Target: tail assembly chaperone

Target sequence: MATDKPTVHYSTAKLSKESKDVDPFRVALSNSKVITFPDLMALESEEAEELLDRIEQLRSTWNVLDDWLSKEDAALLRAEKLTRAQLLRLMKTASKYYQDEYADLGEAAASAR

Starting minibinder: GLEETKRWFEERMQRLYDRFIELLQADDDLSDDEIERITFDYEVGVEFIKLGLGFAINVLEPLDRRQ

Predicted structure:
């Protein structure tokens, strides 16, 4: 009797176990509360594509932050009343944090071979 | 694959730039503050797309080579 079961070469469960977490970037605000800038590359692919599409349309930075951060964290960041220059510097700092983390993951993966 | 992923993010960077130029050219009555705001939004957008390219180069590429 031939089996009807297809060969399974991979699984989403194995994919999840193989994925390495990057520690999210956290920022202490002036009121001692801490907000989190999530790892964009850890978002579900559909969510990430929708966010990137909004970014390409040059939606306002606060519309993008509202989609990226939790509702609570976005409100806390708004309350800081950062200037455009300060907010851009924060965004660049978050970007550099994640780029450095991605580089460390790549080095760890190469060493594990 | 990975080359296509890198190209995909590079293509998105180009679309962002084209949109930025389009907005600046669409209205010759833009105030200095409006121009500064559009420029700020563009610079933030660049940072987001750079994250995607960094991930593709530093994470996806090494994983592909493990196979």
């Amino acid at each position: 009797m031939a089996t009807d079961k297809p060969t399974v070469h991979y699984s989403t469960a194995k994919l999840s176990k193989e994925s390495k977490d990057v520690d999210p970037f956290r920022v202490a605000l002036s009121n001692s509360k801490v907000i989190t800038f999530p790892d964009l590359m850890a978002l579900e692919s559909e969510e990430a594509e929708e966010l990137l599409d909004r970014i390409e349309q040059l939606r306002s930075t606060w519309n993008v932050l509202d989609d990226w951060l939790s509702k609570e964290d976005a409100a806390l960041l708004r309350a800081e009343k950062l200037t455009r220059a300060q907010l851009l510097r924060l965004m660049k700092t978050a970007s550099k944090y994640y780029q450095d983390e991605y580089a460390d993951l790549g080095e760890a993966a190469a060493s594990a071979r | 694959g990975l080359e296509e992923t890198k190209r995909w993010f590079e293509e998105r960077m180009q679309r962002l730039y084209d949109r930025f130029i389009e907005l600046l050219q669409a209205d010759d009555d833009l105030s200095d503050d409006e121009i500064e705001r559009i420029t700020f939004d563009y610079e933030v957008g660049v940072e987001f797309i750079k994250l995607g390219l960094g991930f593709a180069i530093n994470v996806l590429e090494p994983l592909d080579r493990r196979q």

All structures here are computed, so every effect on binding is a prediction rather than a measurement.

## Candidate 1: Trp8 to Asn

The starting design is the first template. Its Trp8, in helix 1, rests against target Glu49 and Leu52. Mutation to Asn is predicted to be very harmful, and no reliable pose emerges. The large ring may support the interface, the binder's own fold, or both.

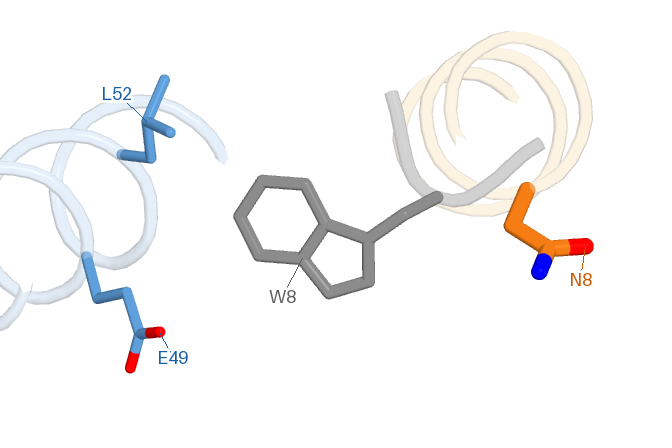
Trp8 to Asn laid onto the template's pose, with the old side chain gray, the new one orange, and target Glu49 and Leu52 blue. Here and below, any dashes link polar atoms that lie close in one sampled model; a bond that most other predictions lack is treated as absent in the text.

## Candidate 2: Val44 to Asn

Binder Val44, in helix 2, touches target Thr61 and Met91. With Asn, the modelled interaction gets much weaker, so Val stays. The binder cannot be placed with confidence, probably because a polar amide is costly to bury beside methionine.

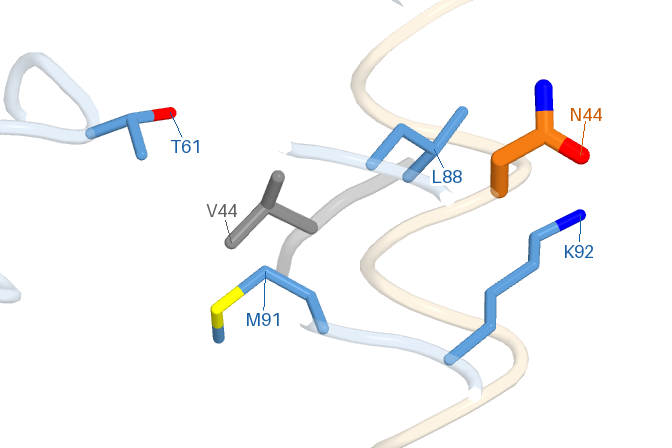
Val44 to Asn on the template's pose, with target Thr61 and Met91.

## Candidate 3: Phe48 to Tyr, Phe55 to Leu

In helix 2, binder Phe48 sits among target Ile55, Val64, Trp68 and Met91, while binder Phe55 meets target Met41 and Tyr102. Computed binding goes down sharply, and neither mutation is kept. No dependable complex forms. Burying a hydroxyl in a greasy pocket could be responsible, but the two effects cannot be separated.

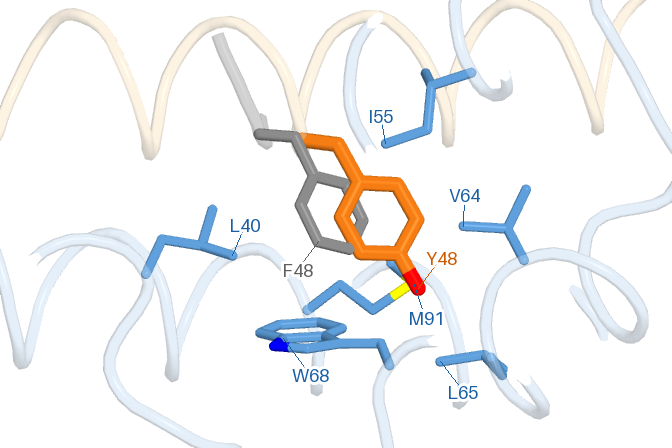
Phe48 to Tyr, with target Ile55, Val64, Trp68 and Met91.

## Candidate 4: Phe20 to Tyr

Binder Phe20, in helix 1, leans on Leu58 in a target loop. Tyr is predicted to be harmless, and the template stands. The ring still meets that leucine, suggesting room for the hydroxyl but little use for it.

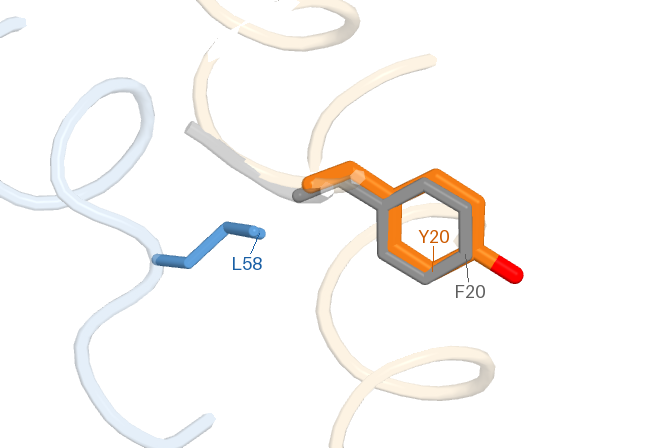
Phe20 to Tyr beside target Leu58.

## Candidate 5: Val59 to Tyr, Arg66 to Ala

Late in helix 2, binder Val59 touches target Tyr102 and Leu105, and binder Arg66 lies against target Arg113. The candidate is a better predicted binder and becomes the template. Tyr59 keeps both neighbours and adds target Gly106, while Ala66 meets target Ala110. Broader packing, relief of repulsion between arginines, or both may explain the gain.

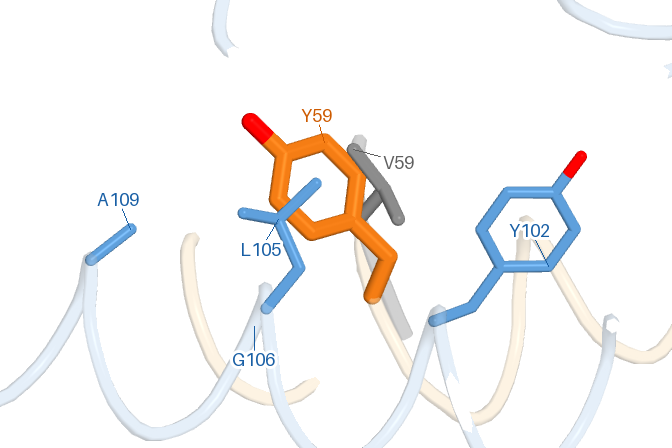
Val59 to Tyr, with target Tyr102, Leu105 and Gly106.

## Candidate 6: Arg37 to Trp, Leu63 to Glu

On binder helix 2, Arg37 contacts target Arg84, and Leu63 contacts target Ala109 and Arg113. The pair is predicted to be harmful and is dropped. Trp37 still reaches target Arg84, but Glu63 finds no lasting partner, and binder Tyr59 loses target Tyr102. Looser packing at the helix end is a plausible cause, though neither mutation is tested alone.

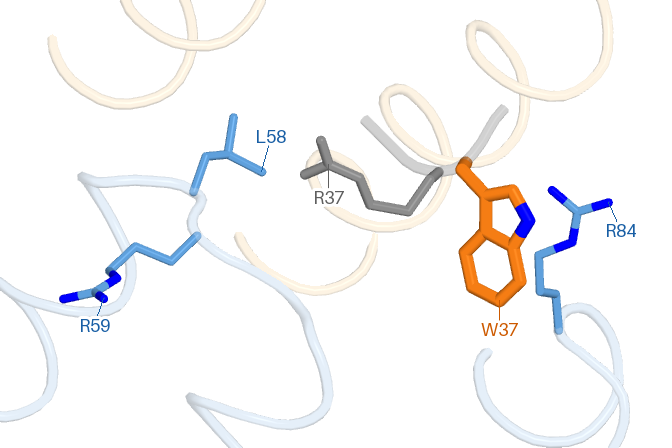
Arg37 to Trp, with target Leu58, Arg59 and Arg84.

## Candidate 7: Phe48 to Leu

Binder Phe48 occupies the pocket lined by target Ile55, Val64, Trp68 and Met91. With Leu, computed binding hardly moves, and Phe stays. Leu trades target Val64 for Leu40 and retains the other neighbours, so the pocket apparently does not require an aromatic ring.

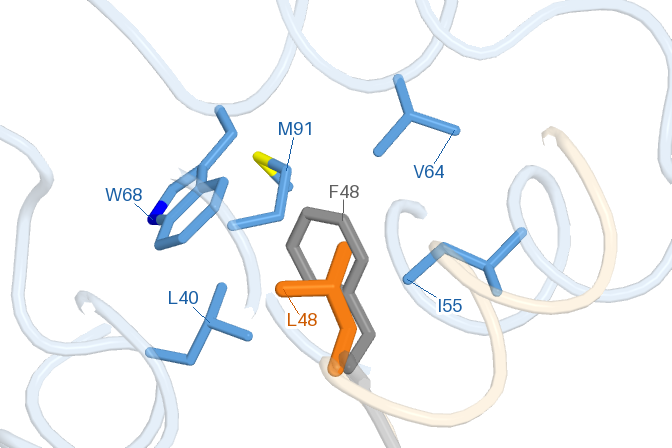
Phe48 to Leu among target Leu40, Ile55, Val64, Trp68 and Met91.

## Candidate 8: Asp41 to His, Leu63 to Tyr

Binder Asp41, in helix 2, touches target Ser60 and hydrogen-bonds to the backbone and side chain of target Thr61. Binder Leu63 rests on target Ala109 and Arg113. The modelled interaction gets weaker, leaving the template unchanged. His41 keeps those bonds and adds one to the backbone of target Arg59, but Tyr63 loses target Arg113, and binder Arg19 loses its bond to the backbone of target Gln57. The losses may outweigh the gains, with either mutation responsible.

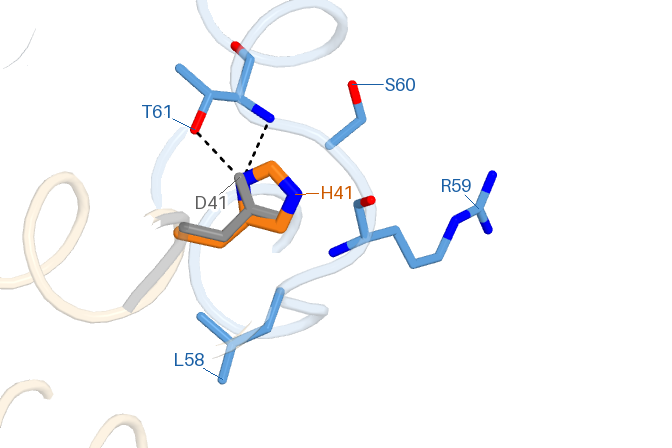
Asp41 to His, with target Leu58, Arg59, Ser60 and Thr61.

## Candidate 9: Phe48 to Trp

Binder Phe48, surrounded by target Ile55, Val64, Trp68 and Met91, now becomes a larger ring. The candidate is an equally good predicted binder and is not adopted. Trp also reaches target Thr61 and Leu65. The pocket seems to accept extra hydrophobic bulk without rewarding it.

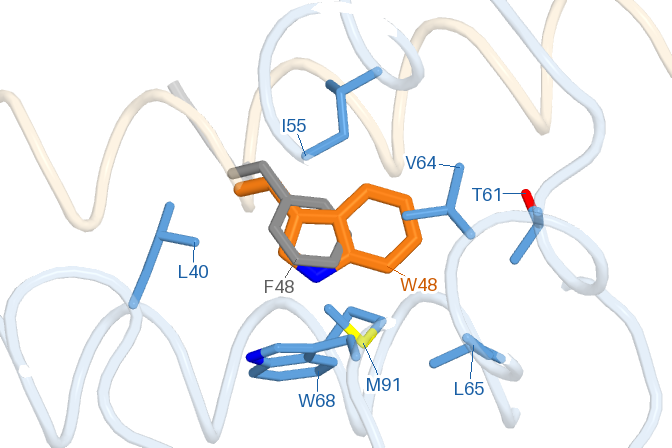
Phe48 to Trp, with target Ile55, Thr61, Leu65, Trp68 and Met91.

## Candidate 10: Asp41 to Ile

Binder Asp41, which touches target Ser60 and hydrogen-bonds to Thr61, becomes nonpolar. The mutation is predicted to be harmless, and the template keeps Asp. Ile lies against target Leu58, Ser60 and Thr61, so packing may compensate for the missing hydrogen bonds.

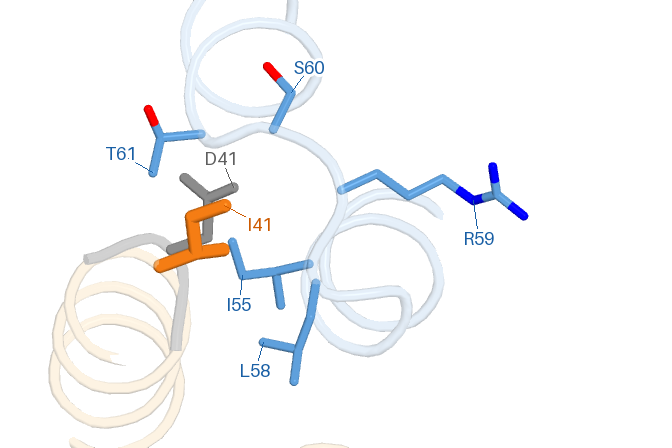
Asp41 to Ile beside target Leu58, Ser60 and Thr61.

## Candidate 11: Arg12 to Asn

Binder Arg12, in helix 1, touches target Leu52 and forms salt bridges with target Asp53 and Glu56. Asn gives a far poorer predicted binder and is discarded. There is no trustworthy pose, likely because a short, neutral side chain cannot replace arginine's reach and charge at this acidic patch.

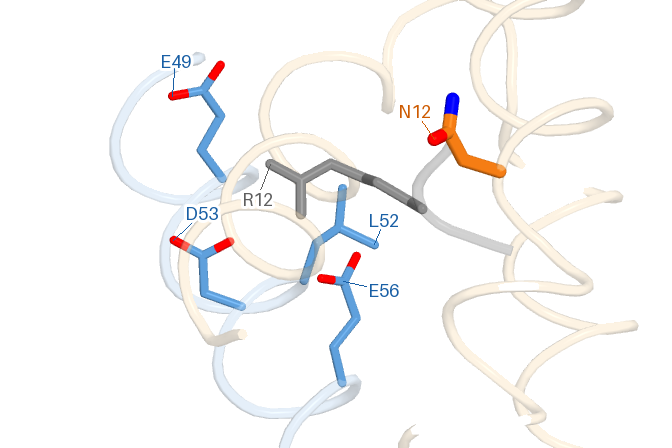
Arg12 to Asn on the template's pose, with target Glu49, Leu52, Asp53 and Glu56.

## Candidate 12: Leu51 to Met

Binder Leu51, midway along helix 2, contacts target Leu40, Tyr98 and Tyr102. Computed binding goes up substantially, and Met joins the template. It touches target Leu40, Trp68 and Ser95, while binder Glu47 gains a salt bridge with target Lys92. The flexible, unbranched chain probably reaches toward the tryptophan more easily.

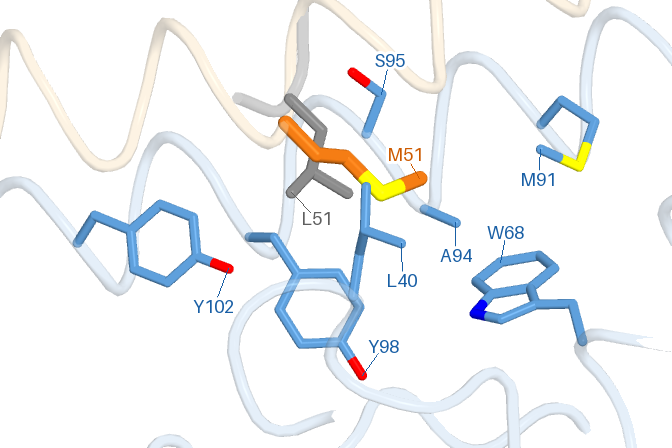
Leu51 to Met, with target Leu40, Trp68, Ser95, Tyr98 and Tyr102.

## Candidate 13: Arg37 to Gln

Binder Arg37 lies against the like-charged target Arg84. With Gln, the modelled interaction is about as strong, and the template stands. Gln hydrogen-bonds to that arginine, but competition from water may leave the bond worth little.

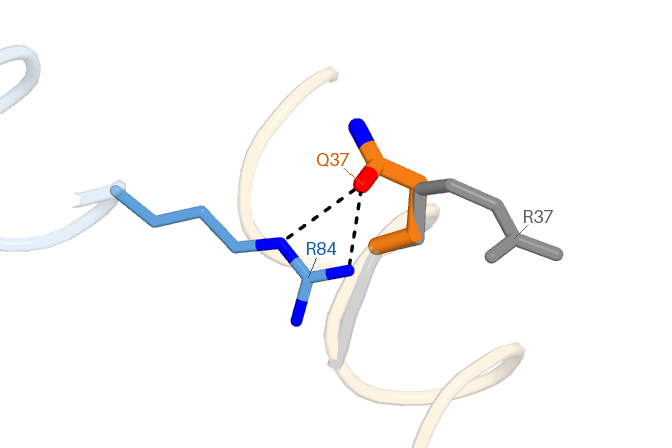
Arg37 to Gln beside target Arg84.

## Candidate 14: Phe40 to Leu

Binder Phe40, in helix 2, covers target Thr61, Arg84, Leu87 and Leu88. Computed binding stays level, and Phe is retained. Leu holds only target Arg84 and Leu88, which suggests that a smaller hydrophobic group suffices.

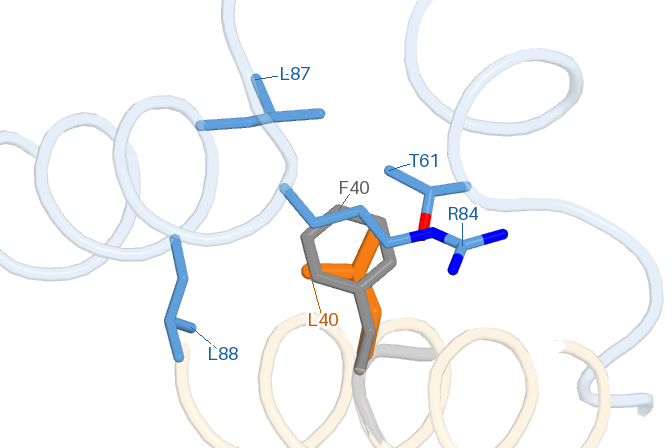
Phe40 to Leu, with target Thr61, Arg84, Leu87 and Leu88.

## Candidate 15: Gly52 to Phe

Binder Gly52, in helix 2, only grazes target Met41. Phe makes a poorer predicted binder and is set aside. The ring reaches target Leu40, Ala48 and Leu52, but binder Trp8 loses target Glu49, and binder Glu47 loses its salt bridge to target Lys92. The added bulk may shift how the helices sit.

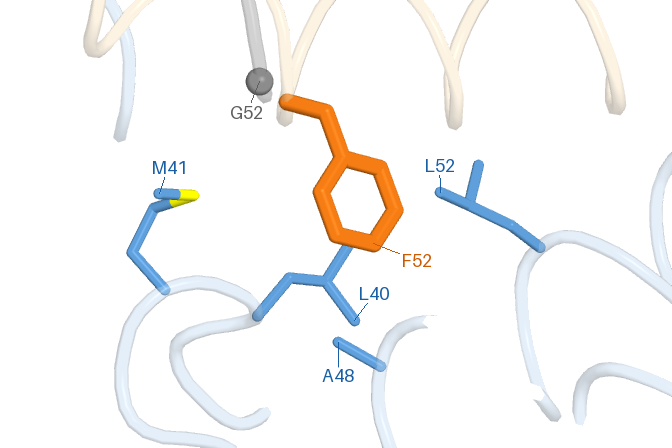
Gly52 to Phe, with target Leu40, Met41, Ala48 and Leu52.

## Candidate 16: Pro62 to Ala

Binder Pro62, late in helix 2, rests on target Gly106. Ala is predicted to be harmful, so Pro stays. Ala touches target Ala103, Gly106 and Glu107, yet distant salt bridges from binder Glu36 and Glu47 disappear. The local contacts do not explain the result; proline may set a useful bend.

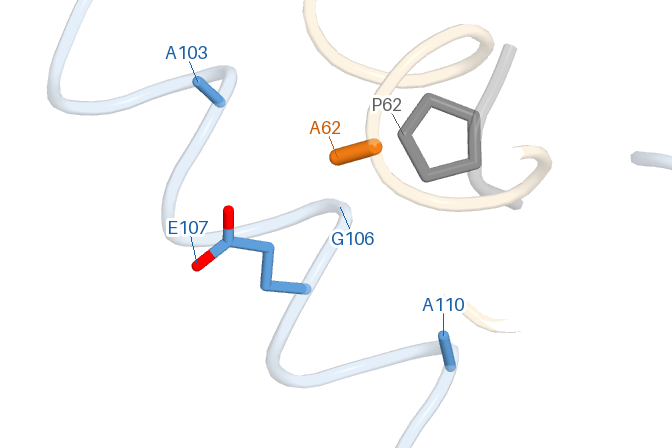
Pro62 to Ala, with target Ala103, Gly106 and Glu107.

## Candidate 17: Phe55 to Ser

Binder Phe55 lies against target Met41 and Tyr102. Ser is predicted to be very helpful and is kept. It still touches target Tyr102 and hydrogen-bonds to the backbone of target Tyr98 and Gln99. Binder Ala56 now meets target Met41, while binder Trp8 loses its target contacts. A small polar residue plausibly lets helix 2 settle closer.

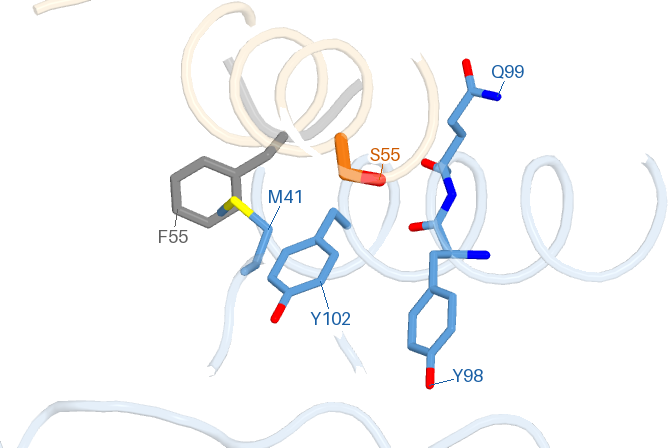
Phe55 to Ser, with target Met41, Tyr98, Gln99 and Tyr102.

## The resulting design

Candidate 17 is the best overall and a far better predicted binder than the start. It carries Leu51 to Met, Phe55 to Ser, Val59 to Tyr and Arg66 to Ala.

Final sequence: GLEETKRWFEERMQRLYDRFIELLQADDDLSDDEIERITFDYEVGVEFIKMGLGSAINYLEPLDRAQ

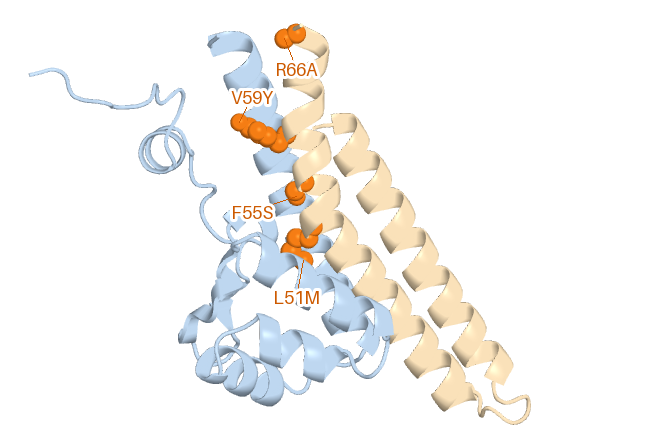
The final complex, with the target pale blue, the binder pale orange and the mutated side chains as orange spheres.

The predictions favor a hydrophobic stripe along binder helix 2, at positions 40, 44, 48 and 51, facing the target surface around Trp68, Leu88 and Met91. Position 40 accepts Phe or Leu, and 48 accepts Phe, Leu or Trp, while 51 prefers flexible Met to Leu. Position 55 favors small Ser, which can bond to the target backbone. Further along the binder, Tyr59 and Ala66 help as a pair, Pro62 is preferred to Ala, and Leu63 is probably worth keeping, although it is only changed alongside other residues.

On binder helix 1, the predictions favor long, positive Arg12 against target Glu49, Asp53 and Glu56. Binder Trp8 is safest retained, though its final role may be structural. Binder positions 20, 37 and 41 each tolerate a substitution without gain. The changes to avoid are Asn at 8, 12 or 44, a bulky ring at 52, and Tyr48 combined with Leu55.